# A minibinder at the surface of an ArsR-type protein

The starting design was an 80-residue helical minibinder lying against an HTH arsR-type domain-containing protein from Ardenticatena maritima.

Target sequence: MTTQAPFHDIPTEERDRIQRAFNTFAQWDILTALSESSSSVMSAVMLAHYTARRFAHIEQALDTLVGCGAVEMLVDEKEQVLYRLTRDEATRQLILHILAACTDWAFRKRLVQWIFYHQATSGVQETVSGESS

Starting binder: MSLREEILERIDNLFGDPPKGMGGVVEDSVEYKIIENNPEKRKLFKEFNEKMAEALEGKSDEEAKEAMKELVEEFLDEIE

The binder's third helix ran along the target's K109 to A120 stretch, presenting N49, M52, A53 and L56. From the first helix, binder L14 reached target F25 and V112, while the following loop met target D29, R53 and H57.

All structures and effects described here were predicted, and none was measured. Each round mutated the working design, meaning the best binder up to that point.

## The third helix and the flanking loops

Round 1 tried E54D/E57Q. Binder E54 grazed target Y117, and E57 hydrogen-bonded to target Q113. With this pair, the binder was predicted to bind much as before. D54 found no lasting partner and Q57 only brushed target Q113, suggesting that the original hydrogen bond added little. Neither mutation was kept.

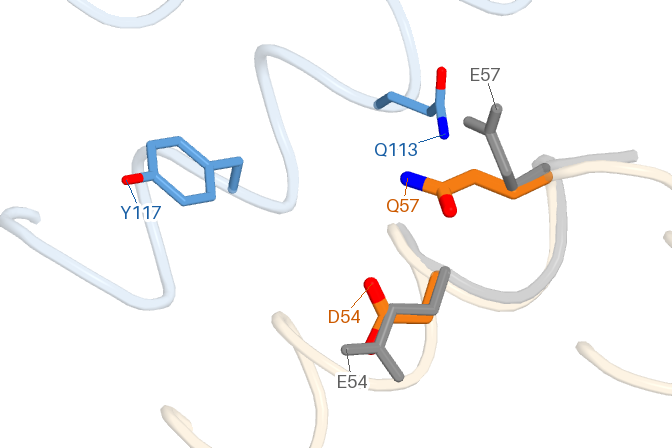
E54D/E57Q near target Q113 and Y117, with old side chains gray, new ones orange and target residues blue. The close-ups each come from a single predicted structure, whose polar contacts are dashed; only those that persist from model to model count as bonds in the text.

In round 2, E27L replaced a loop glutamate that skimmed target H57 and Q119. The variant's predicted affinity seemed the same as the working design's, and it was set aside. The binder shifted, but the leucine only grazed target Q119, probably burying too little surface to matter.

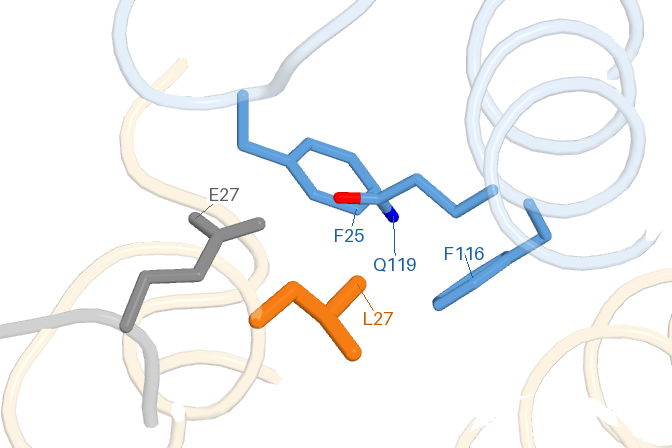
E27L with target F25, F116 and Q119, the old binder overlaid on the new pose.

Round 3 introduced L14Q/K59R. Binder L14 rested on target F25 and V112, its backbone bonding to target R108, while K59 brushed target K109. According to the model, binding was essentially unaffected. Q14 met target W105 and hydrogen-bonded to target R108, as did the backbone of binder K20; R59 stayed peripheral. The new contacts may have offset those lost. The pair was dropped.

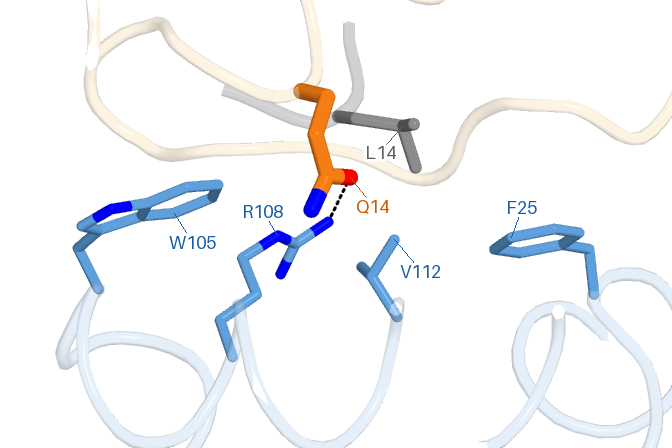
L14Q among target F25, W105, R108 and V112.

Round 4 tested N49H in the third helix, where asparagine lay against target F116, Q119 and A120 and hydrogen-bonded to that glutamine. The modelled interface was plausibly less stable, so N49 stayed. Histidine kept the neighbors but lost the bond, perhaps because its ring could not match the amide's geometry.

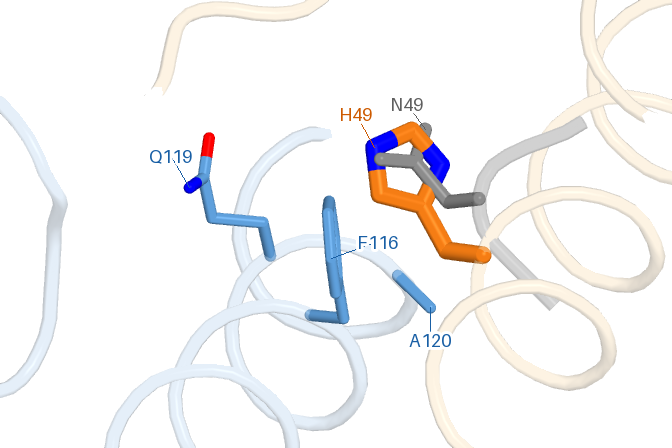
N49H beside target F116, Q119 and A120.

Round 5 made P39E, at a third-helix position with no persistent target contact. Against the working design, predicted binding was equivalent, and P39 remained. The glutamate also found no partner. A shifted pose brought binder P19, K20 and V25 to target W105, R108 and F25, respectively, without evident benefit.

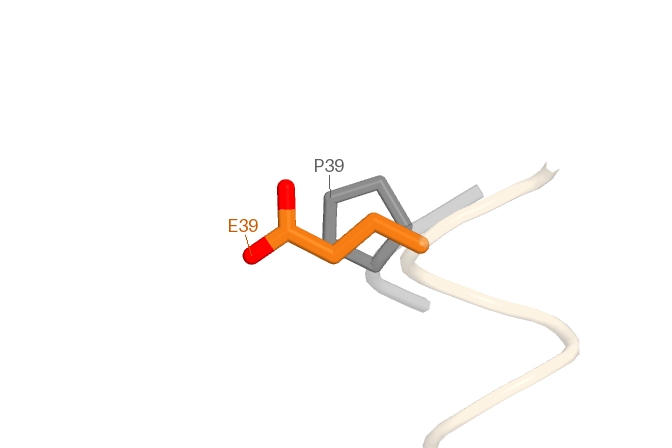
P39E, with no target residue near enough to draw.

Round 6 paired two loop mutations, G16K/E57N. Binder G16 lightly touched target R108, and E57 hydrogen-bonded to target Q113. The model suggested that the binder might well bind more avidly, and this became the working design. N57 kept the bond, K16 had no stable contact, and a shift brought binder R42 onto target V124. The changed pose may have helped, but neither mutation could be credited alone.

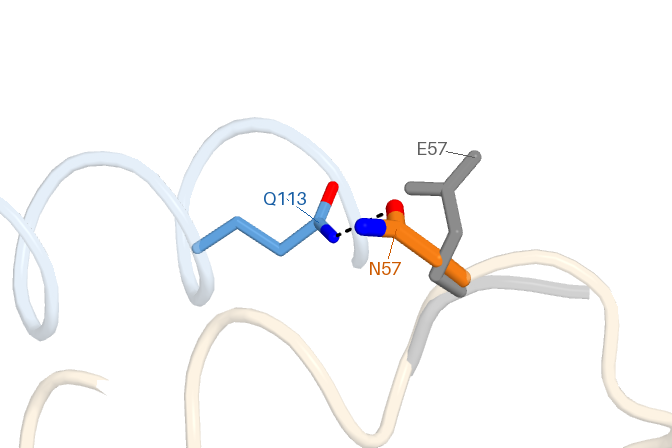
E57N next to target Q113.

In round 7, G23N altered a loop glycine whose backbone bonded to target D29 and R53. Computed affinity appeared unchanged, and G23 stayed. Only the bond to target D29 survived, and binder R42 left target V124, so the lost contacts seemed dispensable.

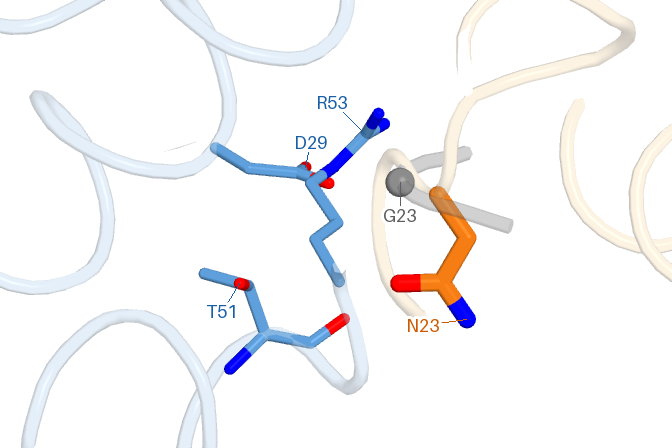
G23N with target D29, T51 and R53.

Round 8 tried K46Q where the third helix leaned on target A120. According to the model, binding was unaffected, and K46 remained. Glutamine made the same contact, which apparently needed no positive charge. Elsewhere, binder E54 met target Y117, and D61 traded its hydrogen bond to target W105 for contact with target K109.

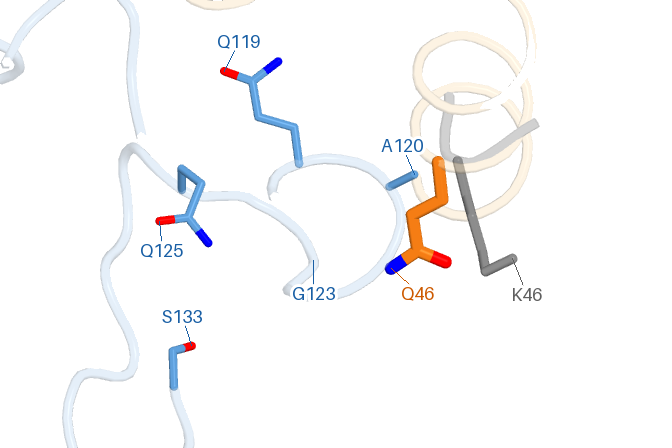
K46Q with target Q119, A120, G123, Q125 and S133.

Round 9 made R42M, replacing the arginine resting on target V124. The predicted interface was plausibly as stable as before, and the mutation was not kept. Methionine made no lasting contact, while binder V25 reached target F25. Again, the arginine's contribution looked small.

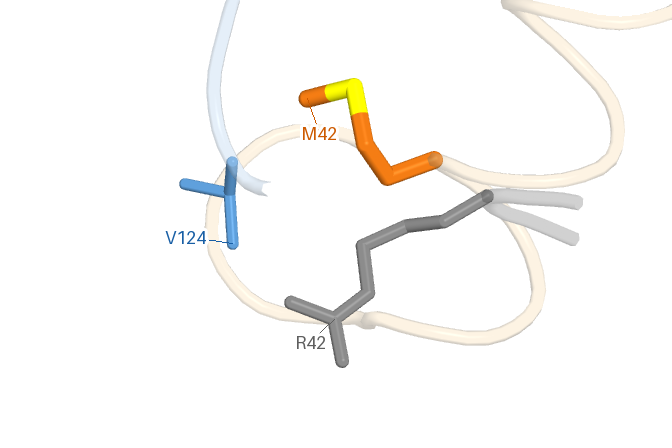
R42M near target V124.

## Around target K109 and V112

Round 10 combined L56M/N57H. Binder L56 nestled against target K109, V112 and Q113, and N57 hydrogen-bonded to that glutamine. Against the working design, predicted binding was weaker, so both were discarded. M56 kept its neighbors and added target W105, but the new histidine only skimmed target Q113. Either the lost bond or methionine's greater flexibility could have been responsible.

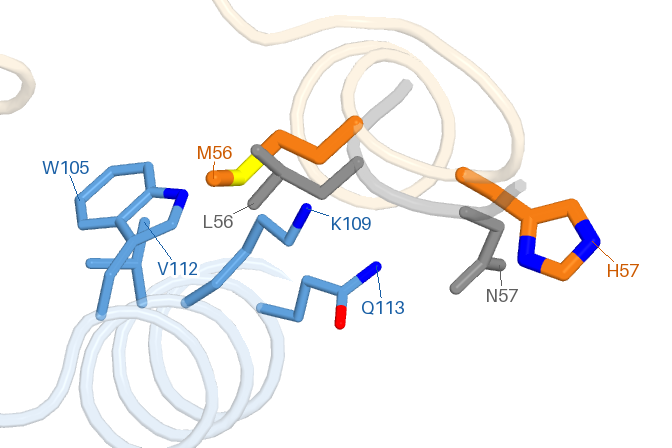
L56M/N57H with target W105, K109, V112 and Q113.

Round 11 tested V26I at a loop position lacking a regular partner. In the model, the binder seemed likely to bind just as before, and V26 stayed. The pose moved and isoleucine reached target F116, while binder R42 lost target V124, possibly an even exchange.

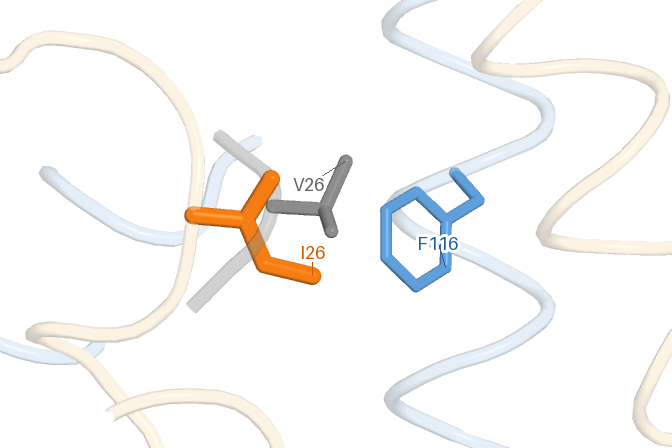
V26I beside target F116.

Round 12 made L56R, changing the leucine seated on target K109, V112 and Q113. The variant's predicted affinity seemed far lower than the working design's, and it was rejected. Of those neighbors, arginine retained only target K109, and binder N57 lost its bond to target Q113. Repulsion between positive charges probably compounded the loss of hydrophobic packing.

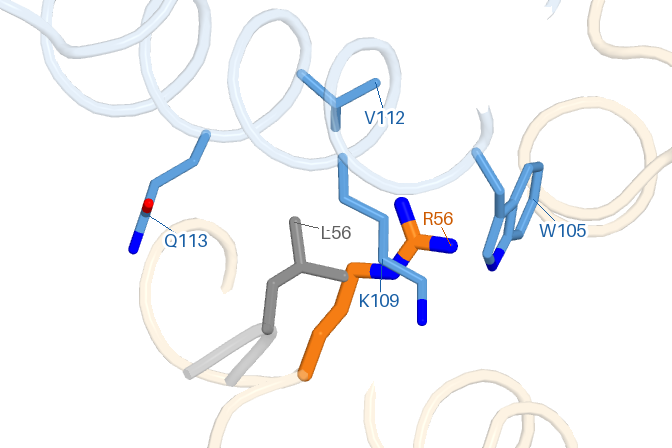
L56R among target W105, K109, V112 and Q113.

In round 13, L14K replaced a leucine that by then only brushed target W105, R108 and V112. According to the model, binding decreased, so L14 remained. Lysine put its charge near target R108, a likely repulsion that a new contact between binder V25 and target F116 apparently could not offset.

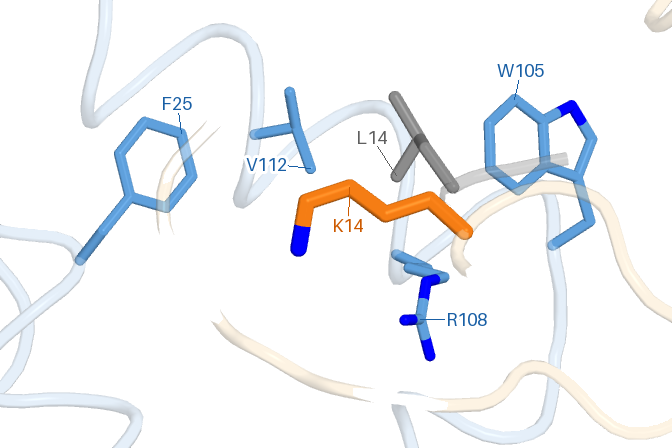
L14K with target F25, W105, R108 and V112.

## The long loop and its neighboring helices

Round 14 tried V25G, removing a loop side chain with no settled target contact. The modelled interface was plausibly more stable, and V25G joined the working design. Glycine had no partner either; binder R10 gained contact with target R53, and R42 left target V124. These contacts did not clearly explain the gain, though glycine may have relaxed the loop.

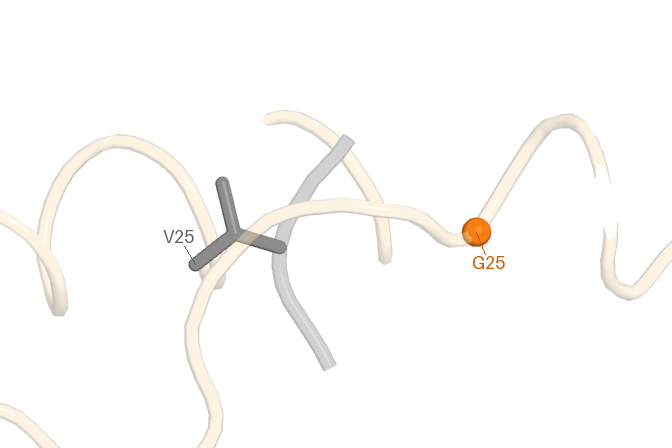
V25G, with the old binder overlaid on the new pose and no target residue close enough to show.

Round 15 made D28G in the same loop. The aspartate formed a salt bridge with target R53 and lay against target H57, bonding to it through both side chain and backbone. Against the working design, predicted binding was weaker, and D28 stayed. Glycine preserved only the backbone bond. In the shifted pose, binder E27 engaged target F25 and R53, but binder R10 and A53 lost packing. The neighboring glutamate apparently could not replace a well-placed aspartate.

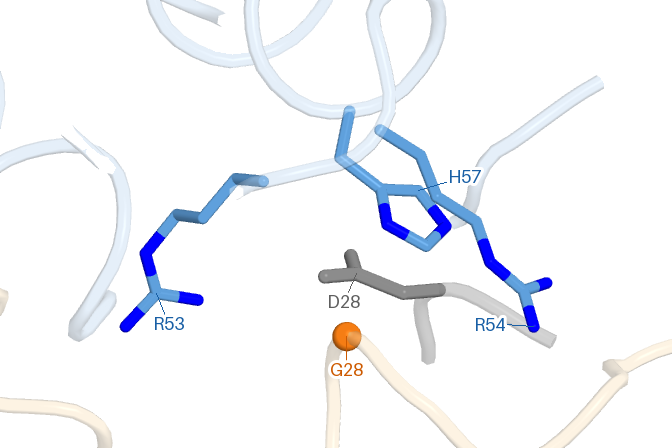
D28G beside target R53, R54 and H57.

Round 16 tested L14V, where leucine touched target V112 and bonded through its backbone to target R108. The prediction was that the binder might well bind far less avidly, and the mutation was dropped. Valine kept both contacts. However, binder R10 lost target A52 and R53, and M22 lost target W28, despite gains at binder G23 and D28. A shorter, beta-branched residue, less suited to a helix, may have disturbed its surroundings.

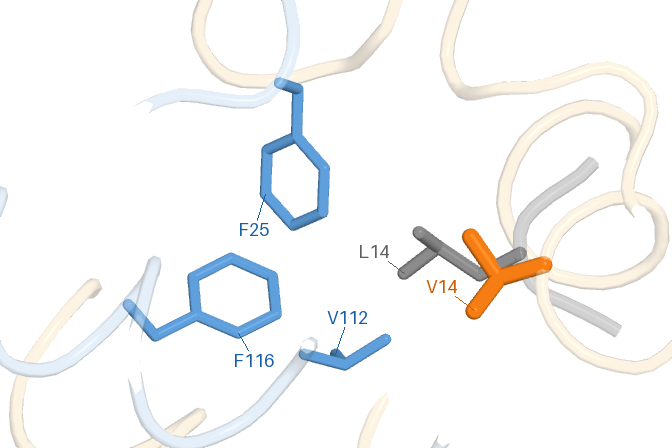
L14V with target F25, V112 and F116.

In round 17, M22N replaced a loop methionine that lay on target F25 and W28, its backbone bonded to target R53. Predicted affinity seemed higher, and M22N entered the working design. Asparagine kept both aromatic neighbors and added hydrogen bonds to target D29 and the backbone of target F25, a likely source of the gain. As the pose shifted, binder L14 and P19 reached target W105, G21 replaced L14 in bonding to target R108, and R10 and G23 lost contacts with target R53.

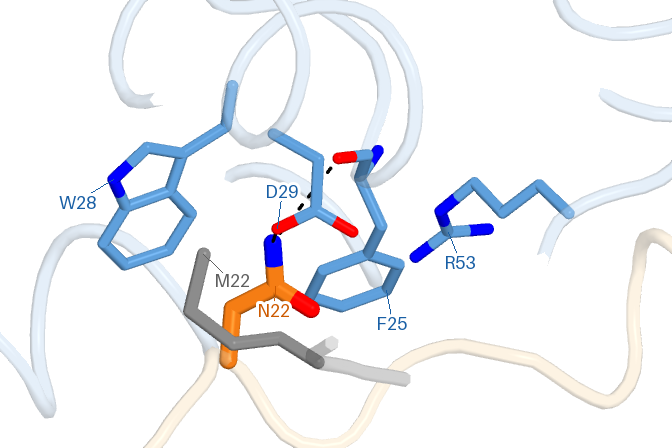
M22N among target F25, W28, D29 and R53.

Round 18 introduced E50N/L56Y in the third helix. Binder E50 grazed target A120, while L56 sat against target K109, V112 and Q113. According to the model, binding decreased sharply, and neither was kept. N50 remained marginal and Y56 held the same neighbors, but the binder moved. Despite new contacts, including a salt bridge from R42 to target E126, binder L14 and P19 left target W105, and E27 left target F25. Tyrosine's bulk was a plausible cause, although it was not tested alone.

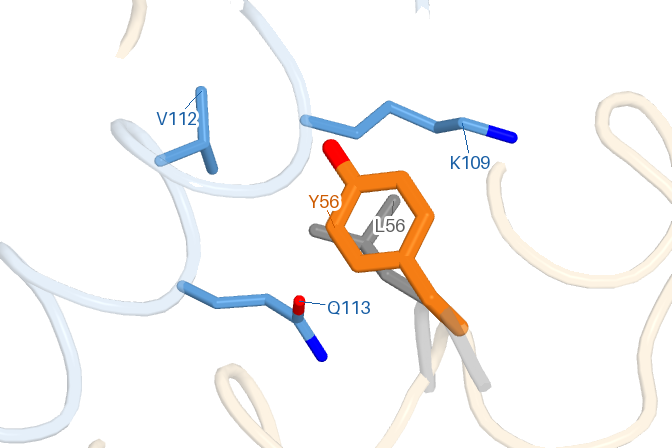
L56Y against target K109, V112 and Q113.

Round 19 made S29L, at a loop serine without a consistent target partner. The computed interface was plausibly as stable as before, and S29 remained. Leucine also failed to engage the target, so its hydrophobic surface presumably went unused.

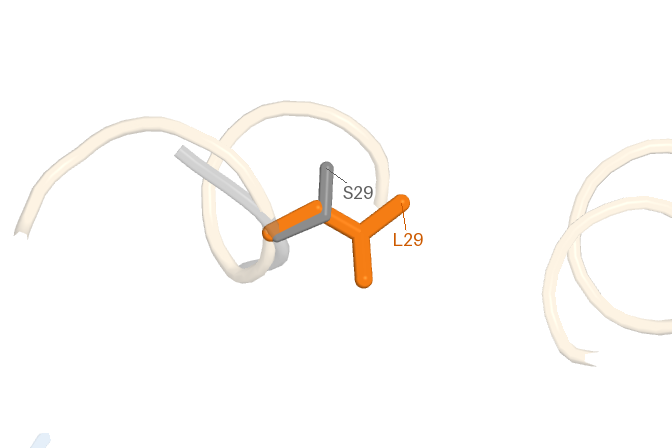
S29L, with no target residue within drawing range.

## The interface as a whole

The best design carried G16K/M22N/V25G/E57N. It was predicted to bind far better than the start, with a confidently modelled interface.

Final binder: MSLREEILERIDNLFKDPPKGNGGGVEDSVEYKIIENNPEKRKLFKEFNEKMAEALNGKSDEEAKEAMKELVEEFLDEIE

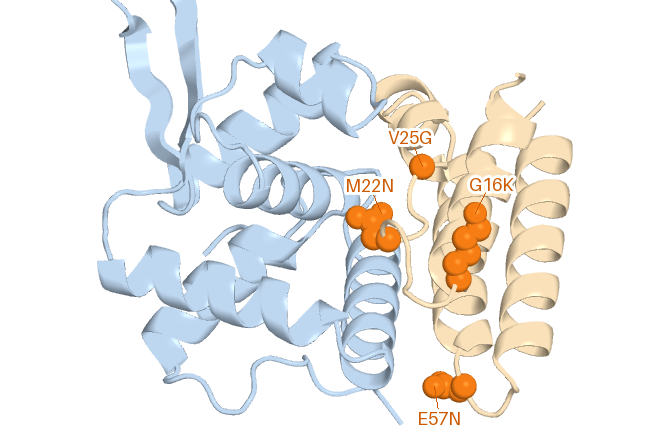
The final complex, with the target pale blue, the binder pale orange and side chains changed from the start as orange spheres.

The predictions favored leucine at binder positions 14 and 56, beside target V112. Positive charge fared poorly at both, probably because target R108 and K109 bordered the patch. Shape also seemed important: valine at 14 was very costly, whereas glutamine was tolerated in a double mutant, and both pairs that replaced L56 lost ground. Binder M52 and M68 covered target F116 but were never varied.

Among polar contacts, the predictions favored short side chains with well-placed partners: binder N49 for target Q119, D28 for target R53 and H57, and N22 for target D29 and the F25 backbone. Histidine at 49 and glycine at 28 were changes to avoid. Glycine was preferred to valine at binder position 25, and K16 with N57 was favored as a pair. Simply adding hydrophobic bulk at loop positions 26, 27 or 29 brought no predicted benefit.